# Binding a nanobody to the strands of UreD

An aspartate on an exposed β-strand, flanked by valine and threonine side chains, marked this site on the urease accessory protein UreD from Gordonia. Every structure and outcome described here was computed, and none came from a binding measurement.

Target sequence: MHTEVSIVAAPGRSPRVSAAGGIAVRQTGPHTVHLIGTAATPLGGDTVRIVVDVTAGARLEVRTVAAMIVLPSAQRTDSESAWDLTVGEGARLLVDPEPTVIAGGAAHRSTTTIAVAAGASVTIGEHAQIGRSPGLNPADDLGGWQSALHVDAEHRPLLRHRTAIGSASPTGLAHRGISSVFRFPDDRPEDVADAGYAARLMLAAGGSLTTALAGSAAGARHLCDELDVRALV

Starting nanobody: QVQLQESGGGLVQAGGSLRLSCAASGFTSSIYRRGWYRQAPGKEREFVAWITYGGITSYADSVKGRFTISRDNAKNTVYLQMNSLKPEDTAVYYCARVISSYSSDGSYWGQGTQVTVSS

Co-folded model of the target and the binder:
């Protein structure tokens, strides 16, 4: 199945949405939309493409209703998703979907591309875990997840970043959960968690990427949130 | 399956205007970002302009104020209006369906149309 979603936010009006395939969009607040699964996807061979345009001066918050469960199909184990995000001058975008859960030994590749204009701000969360319940489904242990994050600010490269867990990573299942939060602009100092595996890295041209690893997406997200709150010191 | 075909290139005197068109066949999706890039002899391909499905535009500094990108989503066609042309604008102009600004991965390119600006 090939799923395509388009969301266009403009000042002073409701977001304009278009959806085809296994995902629907519901406006749930003045500047908030939720993505809703309407079919079993992604299965092996499936693609998901989500395009978000936040026009100059607009603001938008994009969330999902539930975790995205990724499964193999009879023919294939691999699927892909792509987010293409454009944040216009002085616009604001938050994207923070529920975790991607890799089940049944599936392999999933996520790509996020962000173009940020002058005076714009963006916060992007990405969370994933291998398996639904550790130790209950041995096939889940074969799963892999990988992500690429590509950010341009005013047509200049700001970040080119890749992460992986499970079979896509040399560390295997040492950490079943990952959470990342990208913020731009951001000028806070670098930081490292007091316990656990989490750090905030600052980018040369401004902005930050906070990444945490844990036994679950929820645990990783908690570590990321702790570092993110400490920004006020 | 998606094919991009540029048209509207040619020879023009400095200060003149040209309008480039890029039609897409195989209309599998119109939500992708569309763009124009150019390559002068012996130089790297460089960004000119792009436009999103929602109409957000961006321009290279060298063309800002002189070039205008537009799109007709119903016809899956992108246009580049080029005004106040300079000899430095001489290049092969390529339209693109940009899947990612991440390197060359997944982008589709047209065959290009020559624009020559004489002094």
């Amino acid at each position: 199945m090939h799923t395509e979603v388009s969301i266009v936010a403009a000042p002073g009006r409701s977001p304009r949405v278009s959806a085809a395939g296994g995902i629907a969009v519901r406006q749930t607040g003045p500047h908030t939309v939720h993505l809703i699964g309407t079919a079993a996807t992604p299965l092996g061979g499936d693609t998901v493409r989500i395009v978000v345009d936040v026009t100059a001066g607009a603001r938008l918050e994009v969330r999902t209703v539930a975790a995205m469960i990724v499964l193999p199909s009879a023919q294939r184990t691999d699927s892909e998703s792509a987010w293409d995000l454009t944040v216009g001058e002085g616009a604001r975008l938050l994207v923070d979907p529920e975790p991607t859960v890799i089940a049944g030994g599936a392999a999933h590749r996520s790509t996020t591309t962000i173009a940020v204009a002058a005076g714009a701000s963006v916060t992007i969360g990405e969370h994933a875990q291998i398996g639904r319940s550790p130790g209950l489904n041995p096939a889940d242990d074969l799963g892999g997840w990988q992500s690429a994050l590509h950010v341009d600010a005013e047509h200049r490269p700001l970040l080119r970043h890749r992460t992986a867990i499970g079979s896509a990573s040399p560390t295997g299942l040492a950490h079943r959960g990952i959470s990342s939060v990208f913020r731009f602009p951001d000028d806070r100092p670098e930081d490292v968690a007091d316990a656990g595996y989490a750090a905030r890295l600052m980018l040369a041209a401004g902005g930050s990427l906070t990444t945490a690893l844990a036994g679950s997406a929820a645990g990783a997200r908690h570590l990321c949130d702790e570092l993110d709150v400490r920004a006020l010191v | 399956q998606v094919q991009l075909q540029e048209s509207g290139g040619g020879l023009v005197q400095a200060g003149g205007s040209l309008r480039l068109s890029c039609a897409a066949s195989g209309f599998t999706s119109s939500i992708y970002r569309r763009g124009w890039y150019r390559q002068a002899p012996g130089k790297e391909r460089e960004f000119v302009a792009w436009i999103t499905y929602g109409g957000i535009t961006s321009y290279a500094d060298s063309v800002k104020g002189r070039f205008t990108i537009s799109r007709d989503n119903a016809k899956n066609t992108v246009y580049l209006q080029m005004n106040s042309l300079k000899p430095e604008d001489t290049a092969v102009y390529y339209c693109a369906r940009v899947i990612s600004s991440y390197s060359s991965d997944g982008s589709y390119w047209g065959q290009g149309t020559q624009v020559t600006v004489s002094s």

Numbering is sequential along each chain and follows no antibody scheme. The aspartate, target D53, faced the binder's CDR2 loop, while CDR1 lay over target E4, S6, R49 and V51, and CDR3 reached toward target H150. All substitutions were made in the binder, each time on the running best, which was initially the starting nanobody.

## 1. Positions 31 and 32

With I to L at position 31 and Y to F at position 32, the binder was predicted to underperform the running best. In CDR1, I31 had rested against target E4, S6 and V51, and Y32 against target R49. The variant had no reliable pose, and the effects of moving a branch and removing a hydroxyl could not be separated.

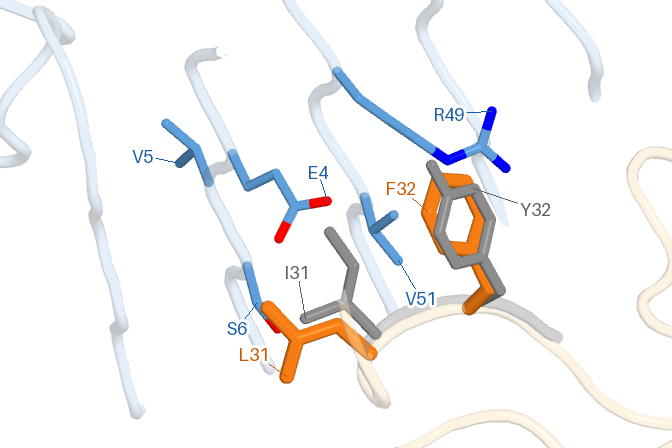
I to L at position 31 and Y to F at position 32 on the earlier pose, with old side chains gray, new ones orange, and target E4, S6, R49 and V51 blue. Dashes in these pictures mark polar contacts in a single prediction; the text goes by what most predictions agree on, which may be fewer bonds.

## 2. Positions 28, 33 and 53

For T to H at position 28, R to L at position 33 and Y to H at position 53, the prediction was weakened binding. Binder T28 and Y53 had only grazed the target, whereas R33 had hydrogen-bonded to target T86. Leucine's side chain cannot make that bond, a plausible but unisolated cause.

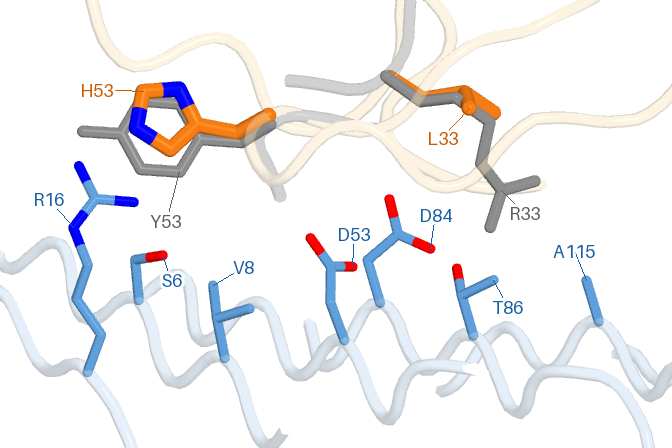
R to L at position 33 and Y to H at position 53, overlaid on the earlier pose near target S6, V8, D53 and T86.

## 3. Position 32

Versus the running best, Y to F at position 32 was predicted to bind worse. The ring that had leaned on target R49 lost only its hydroxyl. No hydrogen bond had been assigned to that group and the new pose was uncertain, so the contacts did not explain the loss.

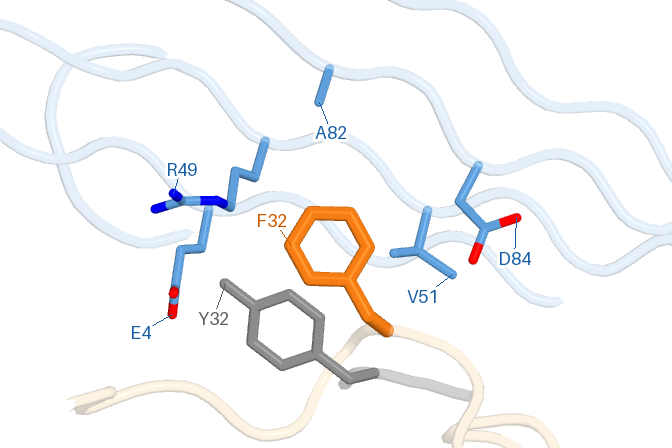
Y to F at position 32 beside target R49, V51 and D84.

## 4. Positions 56, 99 and 101

The computed effect of I to F at position 56, I to P at position 99 and S to P at position 101 was detrimental. I56 had nestled against target D53, T55 and T86. In CDR3, the I99 backbone had hydrogen-bonded to target R49, and S101 to target H150. Proline restricts the backbone and lacks an amide hydrogen, so loop distortion was possible, as was crowding by phenylalanine.

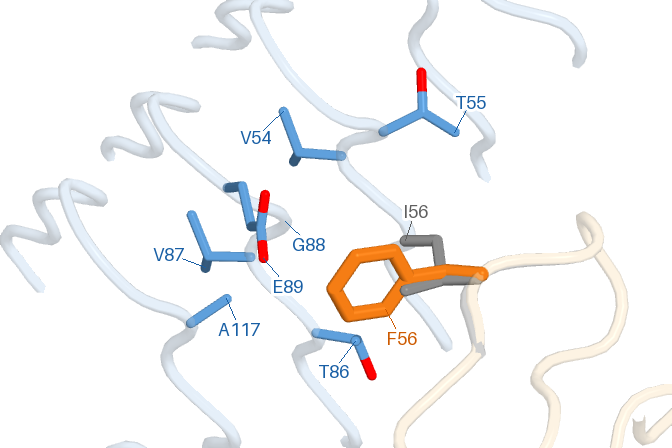
I to F at position 56, overlaid on the earlier pose near target T55, T86 and G88.

## 5. Position 52

This design tested T to H at position 52, and the prediction was reduced binding. In CDR2, T52 had hydrogen-bonded to target D53 and touched target T86. No dependable pose emerged, but an imidazole ring was probably too large to take the hydroxyl's place.

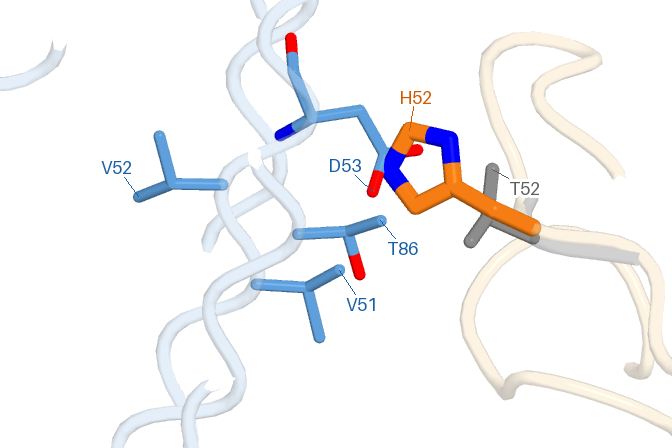
T to H at position 52, overlaid on the earlier pose near target D53 and T86.

## 6. Positions 32 and 53

With Y to E at position 32 and Y to D at position 53, the binder was expected to trail the running best. Binder Y32 had contacted target R49, and binder Y53 had brushed target S6, V8 and D53. Although glutamate might pair with arginine, lost packing surface or repulsion from target D53 may have mattered more.

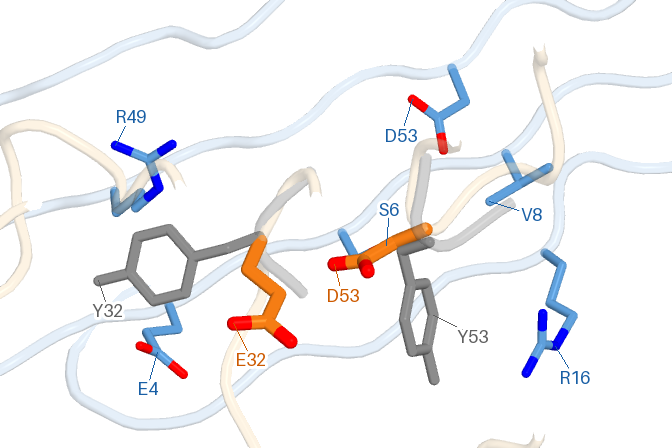
Y to E at position 32 and Y to D at position 53, overlaid on the earlier pose near target S6, V8, R49 and D53.

## 7. Position 52

For T to A at position 52, the computed call was weaker binding. Alanine is small but cannot replace threonine's hydrogen bond to target D53. The complex could not be placed reliably, yet together with design 5 this suggested a need for both compactness and a hydroxyl.

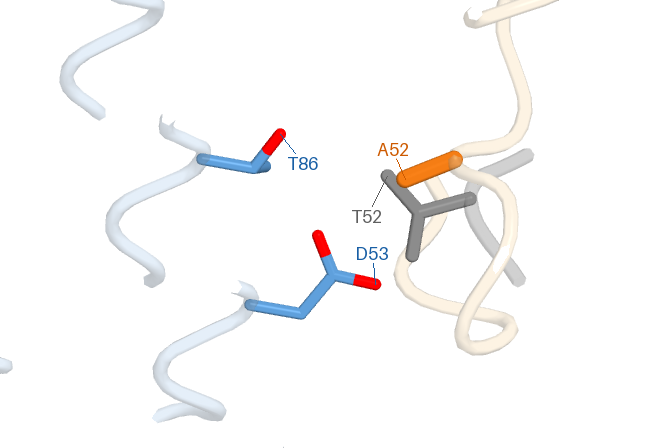
T to A at position 52 beside target D53 and T86.

## 8. Positions 31, 52 and 103

Versus the running best, I to Q at position 31, T to H at position 52 and S to L at position 103 gave poorer predicted binding. Glutamine put a polar group where I31 had met target V51, while S103 had made no lasting contact. Histidine facing target D53 had already been unfavorable alone and might have sufficed.

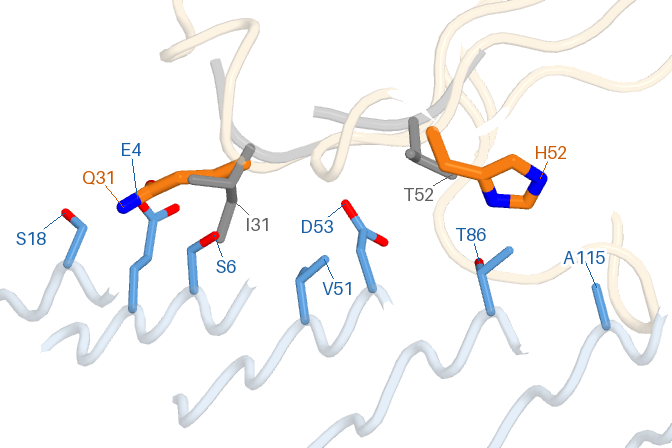
T to H at position 52 and I to Q at position 31, overlaid on the earlier pose near target E4, V51, D53 and T86.

## 9. Position 56

The modelled effect of I to H at position 56 on binding was unfavorable. Isoleucine had fitted against target D53, T55 and T86. The new contacts were uncertain, but a flat, polar ring probably suited the threonine methyl groups less well than an aliphatic chain.

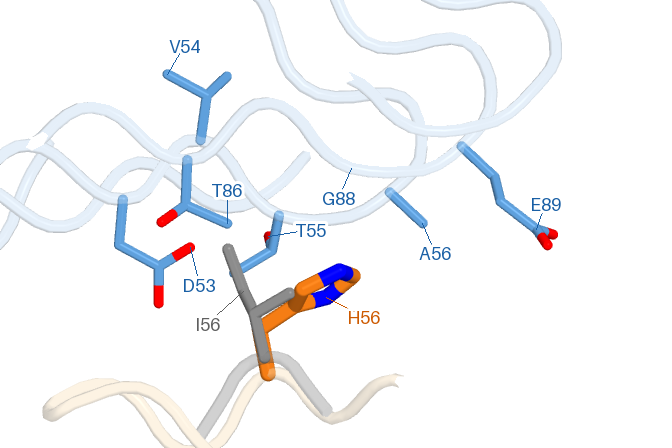
I to H at position 56 beside target D53, T55 and T86.

## 10. Positions 29, 31 and 32

This design combined S to R at position 29, I to M at position 31 and Y to F at position 32, and predicted binding fell. S29 had hydrogen-bonded to target E4, which I31 also touched. Arginine could in principle pair with that glutamate, but no convincing pose appeared. The phenylalanine, unfavorable in design 3, prevented judging the other substitutions separately.

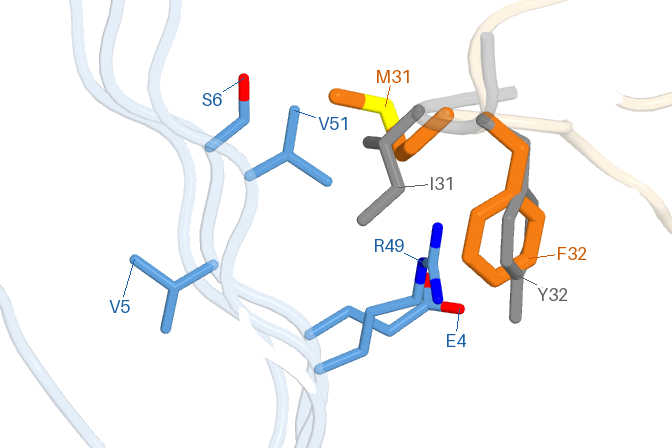
I to M at position 31 and Y to F at position 32, overlaid on the earlier pose near target E4, S6, R49 and V51.

## 11. Positions 33, 54 and 58

With R to Y at position 33, G to S at position 54 and S to R at position 58, the binder was predicted to fall short of the running best. Each original residue had made a hydrogen bond: R33 to target T86, the G54 backbone to target D53, and S58 to target H155. Disturbing any of them could have contributed.

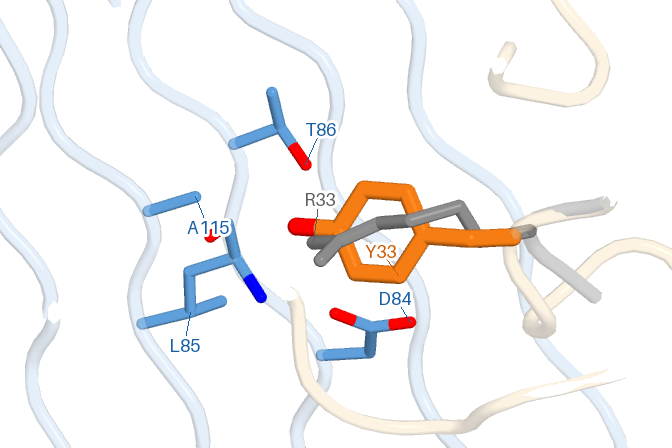
R to Y at position 33, overlaid on the earlier pose near target D84, L85 and T86.

## 12. Position 99

For I to L at position 99, the prediction was improved binding, and this design became the running best. The backbone hydrogen bond to target R49 disappeared, and L99 only skimmed target R49 and D84. Neighboring binder S100, however, gained packing against target T113. Any benefit therefore seemed indirect, perhaps through a resettling of CDR3.

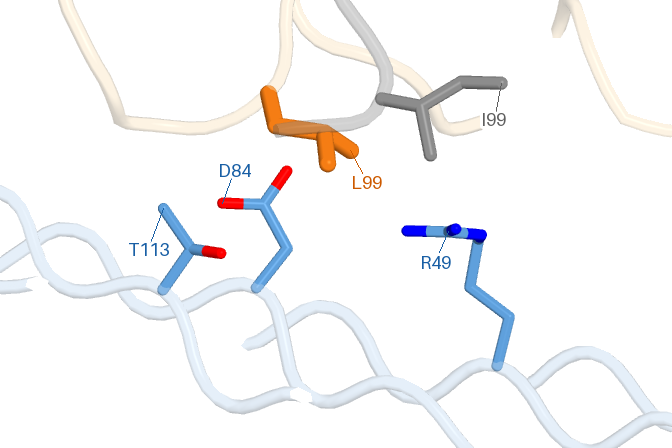
I to L at position 99 beside target R49, D84 and T113.

## 13. Positions 52 and 102

Versus the running best, T to Y at position 52 with Y to S at position 102 was predicted to bind far worse. A bulky ring replaced the small hydrogen-bonding partner of target D53, while CDR3 lost a ring that had lain against target D152. Crowding at one site and lost packing at the other were both plausible.

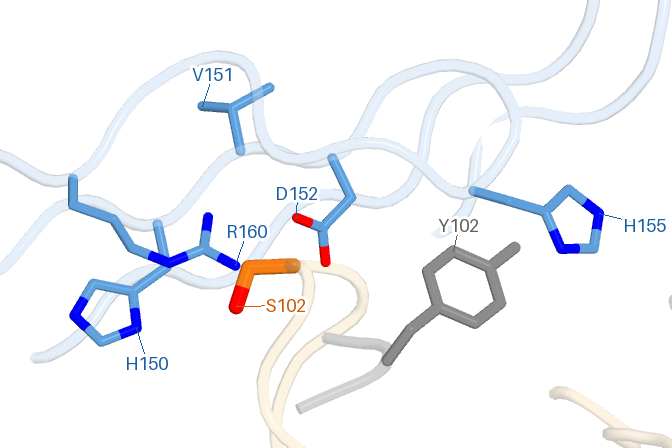
Y to S at position 102, overlaid on the earlier pose near target H150, D152 and H155.

## 14. Positions 32, 52 and 107

The predicted effect of Y to F at position 32, T to S at position 52 and S to E at position 107 was favorable, and all were carried forward. In a shifted pose, F32 touched target V51, A82 and D84 as well as R49. S52 kept the hydrogen bond to target D53, and E107 had no stable partner.

Elsewhere, binder R33 gained hydrogen bonds to target D84 and the L85 backbone. Binder S100 traded packing on target T113 for a hydrogen bond to D152, and binder F47 left target H155. Since F32 alone had fared worse, its effect may have depended on context or been outweighed.

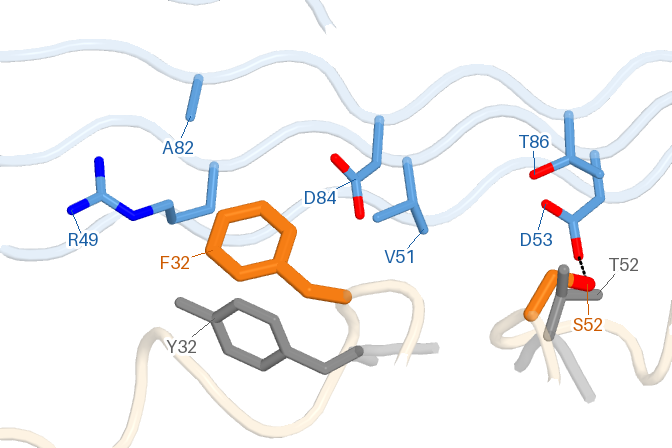
Y to F at position 32 and T to S at position 52 beside target R49, V51, D53, D84 and T86.

## 15. Positions 56 and 102

This design paired I to F at position 56 with Y to S at position 102, and predicted binding dropped sharply. I56 had sat against target D53, T55 and T86, and Y102 had by then rested on target H155. Both large losses shared serine at position 102, which implicated the missing ring without isolating it.

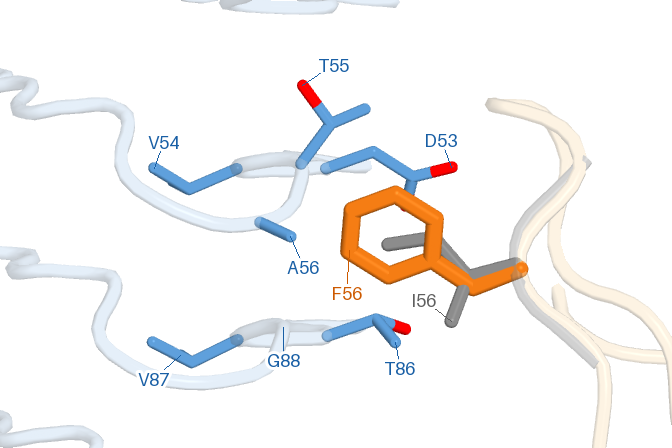
I to F at position 56, overlaid on the earlier pose near target D53, T55 and T86.

## 16. Positions 32 and 99

With F to I at position 32 and L to I at position 99, the binder was predicted to outbind the running best, and both substitutions were kept. I32 touched only target R49, and the restored I99 lightly met target T113, H150 and D152. Binder F27 and I31 gained packing against target T3 and S6, respectively. However, binder R33 lost its bonds to target D84 and L85, and binder R97 approached the like-charged target R49. These mixed changes did not clearly explain the gain.

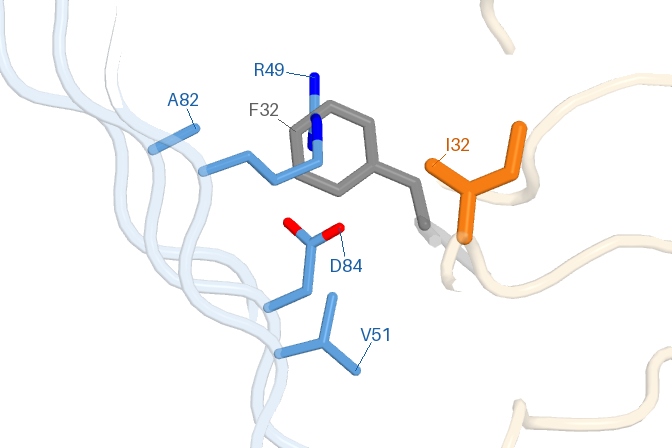
F to I at position 32 beside target R49, V51, A82 and D84.

## What the predictions favored

Design 16 was the best overall, with far better predicted binding than the start and a confidently modelled interface. Its net substitutions were Y to I at position 32, T to S at position 52 and S to E at position 107.

Final sequence: QVQLQESGGGLVQAGGSLRLSCAASGFTSSIIRRGWYRQAPGKEREFVAWISYGGITSYADSVKGRFTISRDNAKNTVYLQMNSLKPEDTAVYYCARVISSYSSDGEYWGQGTQVTVSS

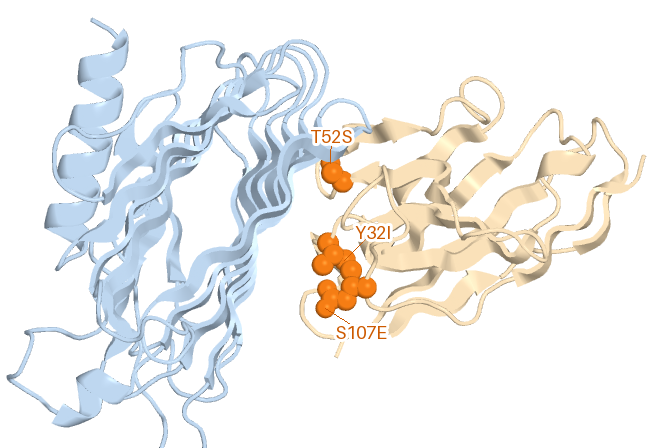
The whole final complex, with the target pale blue, the binder pale orange, and side chains differing from the start as orange spheres.

The clearest preferences lay in CDR2, around target D53 and T86. The predictions favored a small hydroxyl side chain at binder position 52 and aliphatic isoleucine at 56. In the final model, the binder's Y53 and G54 backbones also bonded to D53, while its R33 and W50 engaged T86.

In CDR1, the favored design packed hydrophobic F27, I31 and I32 against the target's strands. Nearby, binder E107 formed a salt bridge with target R49, and binder R97 with target D84, though neither was tested alone. Small polar binder residues S58, S100 and S101 supplied hydrogen bonds to the patch of target D152, H155 and R160. A ring at position 102, finally resting on target P157, appeared worth keeping.

The predictions argued against alanine or histidine at position 52 and histidine at 56. Less certainly, because they came only in combinations, they disfavored CDR3 prolines, aspartate at 53, replacing R33 and shrinking Y102. Positions 32 and 99 followed no simple rule and were best judged together with their accompanying substitutions.